Target, a bacterial glucosyl-3-phosphoglycerate synthase: MKVSVIIPAYNEGARIQKVISAVKRAGLPSEIIVVSDGSTDDTVEIAGSEGVNVIELPHNQGKGAAMKAGVCSTDAEIYVFIDADLVGLTPGHVDSLIRPIAEGEADATLGVFGGGRVATDFAQKMTPGLSGQRAVKAEFLKNLPSIEESGFGVEVMLNKHLERQHAKVKRVELHGVSQILKEEKMGGLEGLAARIKMYKDIVTHMK

Starting nanobody (VHH): DVQLQASGGGSVQAGGSLRLSCVASQNVSSIPSMGWYRQVPGSQRERVALIVGDETAYAGSVEGRFTISRDNAKNSIYLQMNNLKPEDSAVYYCRANKGFLYWGQGTQVTVSS

The site centered on a target strand bearing Val54 and Glu56, flanked by a helix (Val44, Glu45, Gly48) and a loop (Pro58, His59). The binder's Ser33, Arg95 and Asn97 converged on Glu56, while CDR2 lay against the loop and CDR3 reached the helix. Residues are numbered sequentially along each chain, not by an antibody scheme. Nothing was measured in the lab, and all structures and outcomes came from computation.

The first variant changed the binder's Val52 to Tyr in CDR2, where the valine rested against target Pro58. It ranked far worse than its parent, the starting design, and could not be placed reliably on the target. The ring may have been too large for the space beside Pro58.

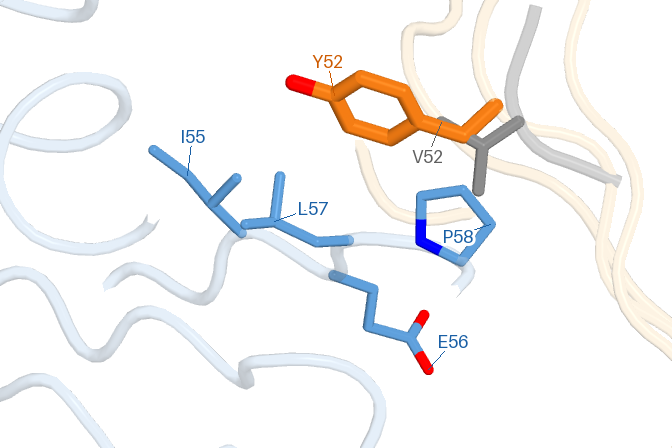
Binder Val52 to Tyr, with the old side chain in gray, the new one in orange, and target Ile55, Glu56, Leu57 and Pro58 in blue. Here and below, any dashes link polar atoms that lie close in one sampled model; some don't hold up in repeat predictions, and the text doesn't count them.

In CDR3, Gly99 to Leu altered a residue whose backbone hydrogen-bonded to that of target Val54. The calculation strongly disfavored it, and no convincing complex emerged. Such a close approach between backbones may depend on glycine's small size and flexibility.

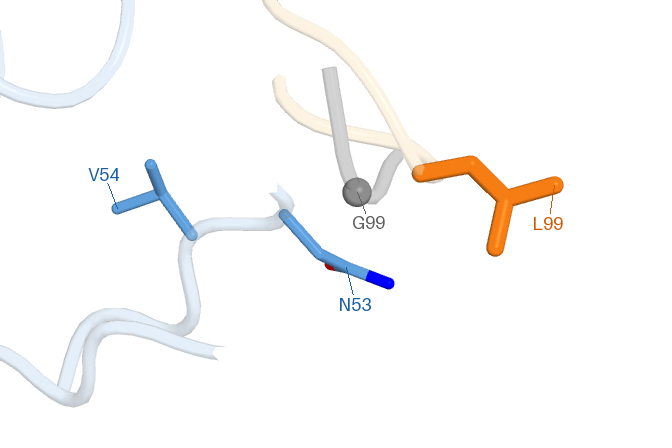
Binder Gly99 to Leu, overlaid on the parent's pose near target Asn53 and Val54.

Next came Pro32 to Ile, at a CDR1 position with no consistent target contact. This was predicted to be damaging, and the binder's placement became uncertain. No lost contact explained the result, though removing the proline may have altered the loop's shape.

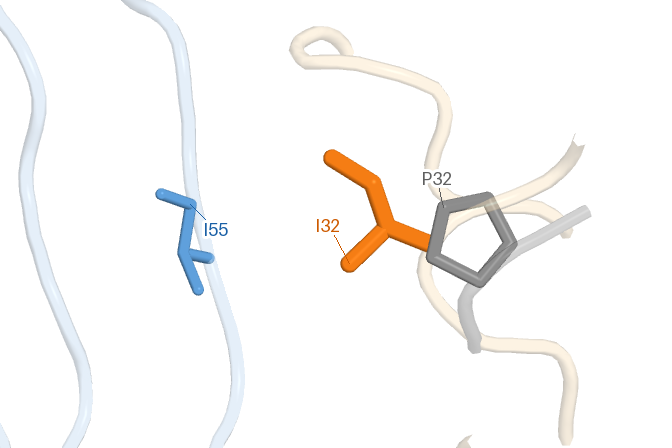
Binder Pro32 to Ile beside target Ile55.

One variant combined Leu50 to Phe, Ala57 to Ser and Gly99 to Leu. In CDR2, Leu50 lay against target Glu56 and Ala57 grazed Pro58 and His59, while Gly99 made its backbone bond to Val54. Predicted affinity was much lower, with no dependable pose. The change at 99 had been harmful alone and could have sufficed, so the other two could not be judged.

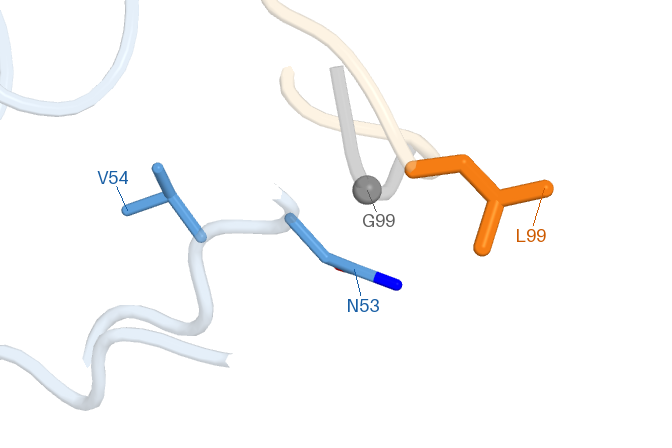
Gly99 to Leu from the combined variant, overlaid on the parent's pose by target Asn53 and Val54.

Ser33 to Gln lengthened the CDR1 side chain that hydrogen-bonded to target Glu56. It was predicted to destabilize the complex greatly, and the docking was unresolved. Glutamine can also donate a hydrogen bond, but probably not from the distance that suited serine.

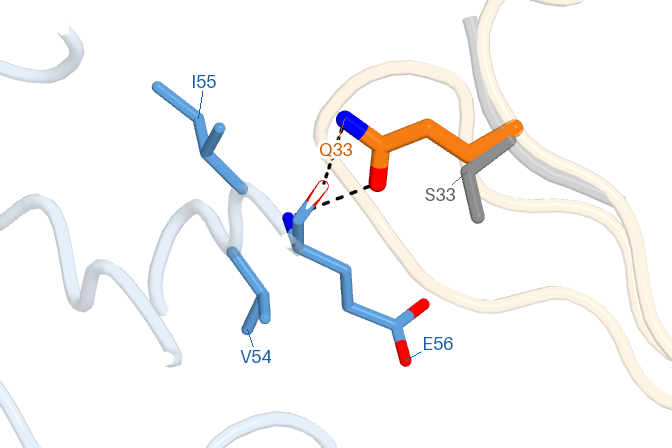
Binder Ser33 to Gln facing target Val54, Ile55 and Glu56.

Pro32 to Ile, Ser33 to Gln and Val52 to Tyr were then made together, replacing the unengaged proline, the serine on target Glu56 and the valine on Pro58. This variant ranked far worse and gave no trustworthy pose. On this parent, the three changes apparently did not compensate for one another.

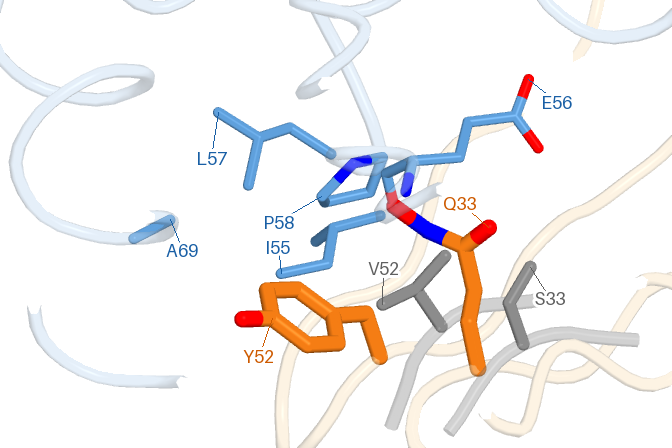
Binder Val52 to Tyr and Ser33 to Gln, with target Ile55 through Pro58 and Ala69.

Another combination joined Ser33 to Gln and Val52 to Tyr with Ala57 to Ser, involving the bond to target Glu56, the packing on Pro58 and a light touch on Pro58 and His59. It was heavily disfavored by the calculation. There was no reliable structure to inspect, but a hydroxyl at 57 seemed unable to offset the two larger side chains.

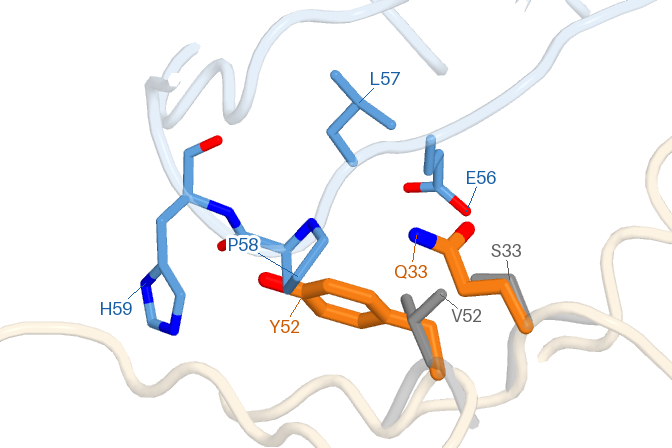
Binder Ser33 to Gln and Val52 to Tyr, overlaid on the parent's pose along target Glu56 through His59.

Leu50 to Lys, Glu55 to Ser and Leu101 to Ile spanned the interface. The old side chains met target Glu56, Pro58, and the helix at Val44 and Gly48, respectively. Predicted affinity was far lower, and the binder found no clear position. Lysine might have paired with Glu56, but disturbing three packing contacts at once perhaps outweighed any attraction.

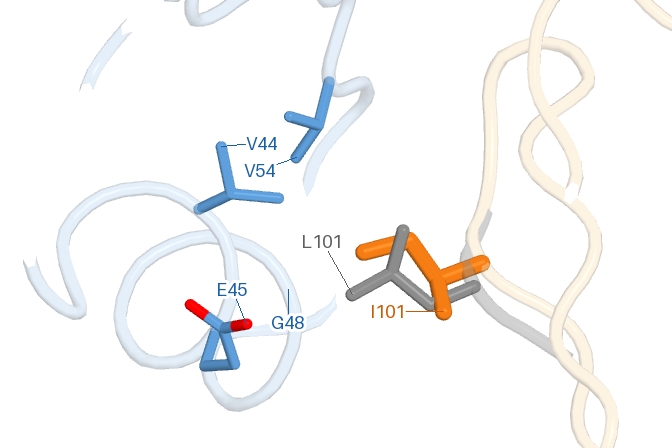
Binder Leu101 to Ile among target Val44, Glu45, Gly48 and Val54.

The next variant carried Ala57 to Leu, Arg95 to Tyr and Leu101 to Asn. Ala57 only brushed the target loop, but Arg95 formed a salt bridge with Glu56 and Leu101 covered Val44 and Gly48. The set was predicted to be very damaging, leaving no credible pose. Losing the charge pair and putting an amide on a nonpolar patch were both plausible causes.

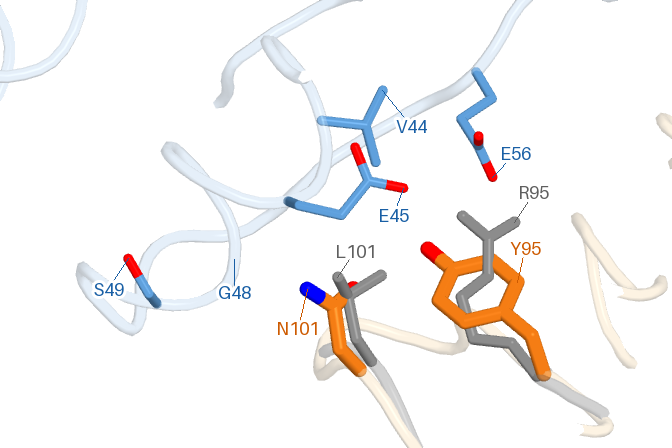
Binder Arg95 to Tyr and Leu101 to Asn, overlaid on the parent's pose with target Val44, Glu45, Gly48 and Glu56.

Phe100 to Gly removed a CDR3 ring that leaned on target Gly51. The calculation favored it, and this variant became the parent. Gly100 made no steady contact, and the backbone bond from Gly99 to target Val54 was lost, yet Leu101 gained packing against target Glu45. A more flexible loop may have let the leucine settle better on the helix.

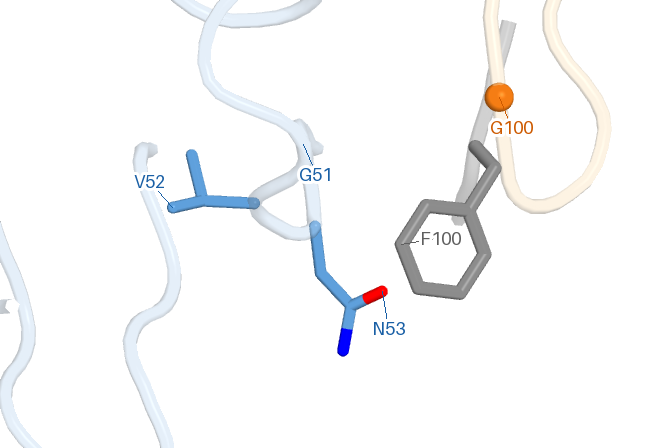
Binder Phe100 to Gly near target Gly51, Val52 and Asn53.

On this parent came Leu50 to Phe, Val52 to Leu and Asn97 to Arg. Leu50 now only skimmed target Glu56 through Pro58, Val52 rested on Pro58, and Asn97 hydrogen-bonded to Glu56 and the Val54 backbone. The variant ranked worse. Phe50 packed against Glu56 and Pro58, Leu52 stayed on Pro58, and Arg97 lay against Val54, keeping that backbone bond. Framework Arg47 traded its bond to target Ser39 for bonds to Thr40 and Pro58. However, neither residue 97 nor Ser33 still bonded to Glu56, and the added contacts may not have repaid that loss.

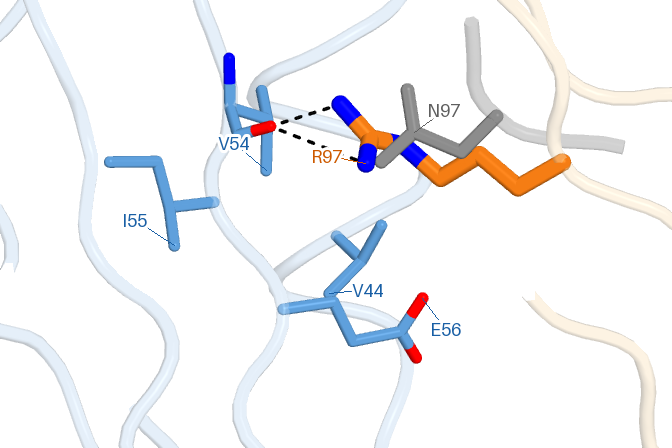
Binder Asn97 to Arg with target Val44, Val54, Ile55 and Glu56.

Ser33 to Gln was then combined with Thr56 to Ile and Leu101 to Asn. The serine bonded to target Glu56, the threonine's backbone bonded to His59, and the leucine covered Val44, Glu45 and Gly48. Together they were predicted to destabilize the complex severely, and no pose could be trusted. Asparagine was probably a poor substitute on the helix, although its effect was not isolated.

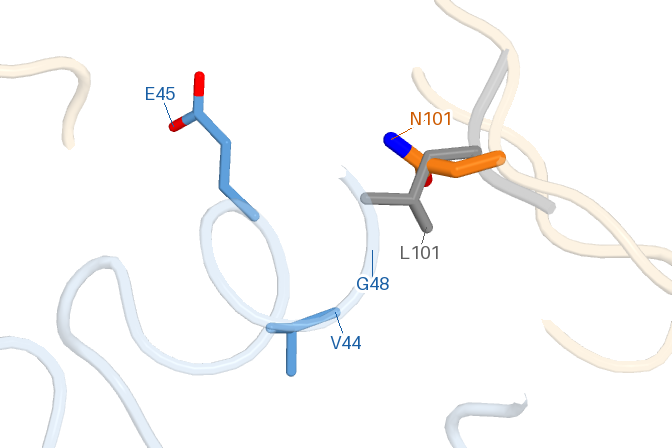
Binder Leu101 to Asn, overlaid on the parent's pose against target Val44, Glu45 and Gly48.

Pro32 to Ile, Ser33 to Gln and Val52 to Tyr were next made on the Gly100 parent. As before, the proline had no steady partner, the serine bonded to target Glu56 and the valine touched Pro58. The variant ranked far better and became the parent.

The binder had shifted on the target. Ile32 nestled against target Ile33, Asn53, Ile55 and Ser73. Gln33 lay along Ile55 and Glu56 and bonded to the Glu56 backbone, while Tyr52 covered Ile55 and Leu57. From the framework, Tyr37 gained a hydrogen bond and Arg47 a salt bridge to Glu56, and in CDR3 the Gly99 backbone bonded to target Asn53. In exchange, the binder's Glu55, Thr56 and Asn97 let go of target Pro58, His59 and Glu56, respectively.

The gain likely came from burying hydrophobic Ile55 while giving Glu56 new polar partners, though no single change could be credited. The same trio had fared very poorly with Phe100 present, which suggests that glycine there made the new pose accessible.

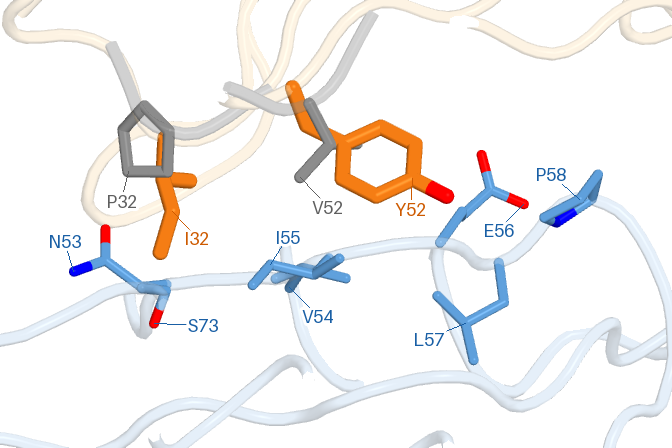
Binder Pro32 to Ile and Val52 to Tyr, with the old binder overlaid on the new pose beside target Asn53 through Pro58 and Ser73.

Gln33 to Met then replaced the side chain that lay along target Ile55 and Glu56 and bonded to the latter's backbone. Predicted affinity was much lower, with no well-defined complex. Methionine has similar reach but cannot donate that hydrogen bond, so the amide probably mattered.

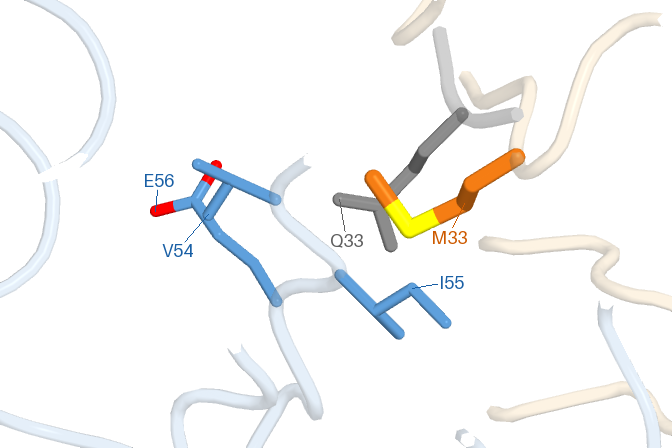
Binder Gln33 to Met opposite target Val54, Ile55 and Glu56.

Asn97 to Val changed the CDR3 residue that hydrogen-bonded to the backbone of target Val54. The calculation disfavored it sharply and gave no secure placement. A branched, nonpolar side chain presumably left that part of the strand without a partner.

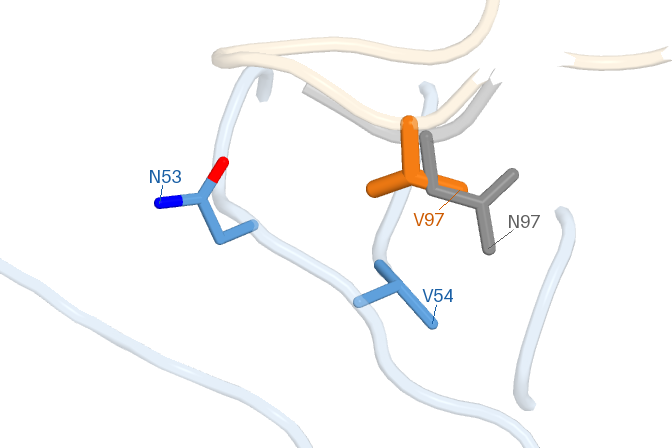
Binder Asn97 to Val, overlaid on the parent's pose next to target Asn53 and Val54.

Tyr52 to Glu, Ala57 to Asp and Lys98 to Glu were made together. The tyrosine covered target Ile55 and Leu57, the alanine now sat against Pro58, and the lysine just reached Asn53. This was predicted to be highly damaging, and the pose was indeterminate. Carboxylates likely suited neither the nonpolar surface nor the nearby Glu56, although their separate effects were unknown.

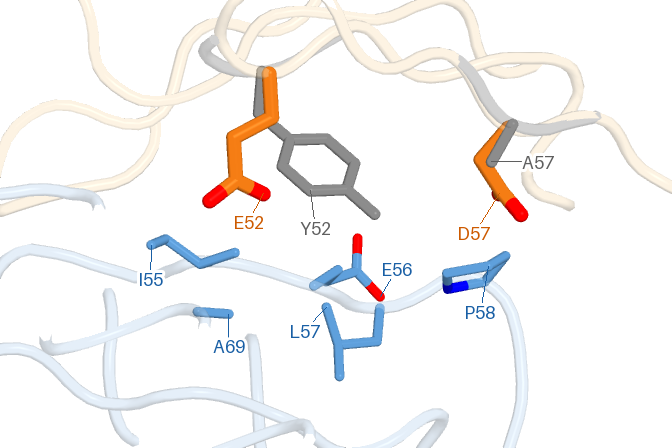
Binder Tyr52 to Glu and Ala57 to Asp, overlaid on the parent's pose with target Ile55 through Pro58 and Ala69.

The best design overall carried Pro32 to Ile, Ser33 to Gln, Val52 to Tyr and Phe100 to Gly. It ranked far better than the start, and its interface was predicted with confidence.

Its sequence: DVQLQASGGGSVQAGGSLRLSCVASQNVSSIIQMGWYRQVPGSQRERVALIYGDETAYAGSVEGRFTISRDNAKNSIYLQMNNLKPEDSAVYYCRANKGGLYWGQGTQVTVSS

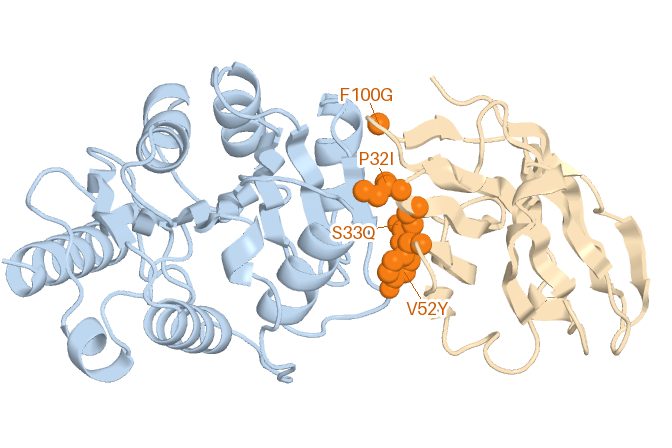
The whole final complex, with the target in pale blue, the binder in pale orange and the side chains that differ from the start as orange spheres.

Against this target, the predictions favored a binder that covered Ile55 and surrounded Glu56 with polar partners. The cover came from an aliphatic Ile32, an aromatic Tyr52 and Gln33, whose amide also reached the target backbone. Glu56 was met by the binder's positively charged Arg47 and Arg95 and by Tyr37, with Leu50 alongside. In CDR3, the favored arrangement had a hydrogen-bonding Asn97 on the backbone of target Val54, glycines at 99 and 100 bonding through their backbones to target Asn53 and Val52, and a nonpolar Leu101 on the helix.

The predictions argued against nonpolar replacements for the amides at 33 and 97 and against bulk at 99 or 100. Less certainly, since these changes came in groups, they also disfavored added acidic residues in CDR2 and the loss of Arg95 or Leu101. The larger residues at 32, 33 and 52 were favored only as a set and with Gly100, so changes rejected on one parent can be worth retesting on another.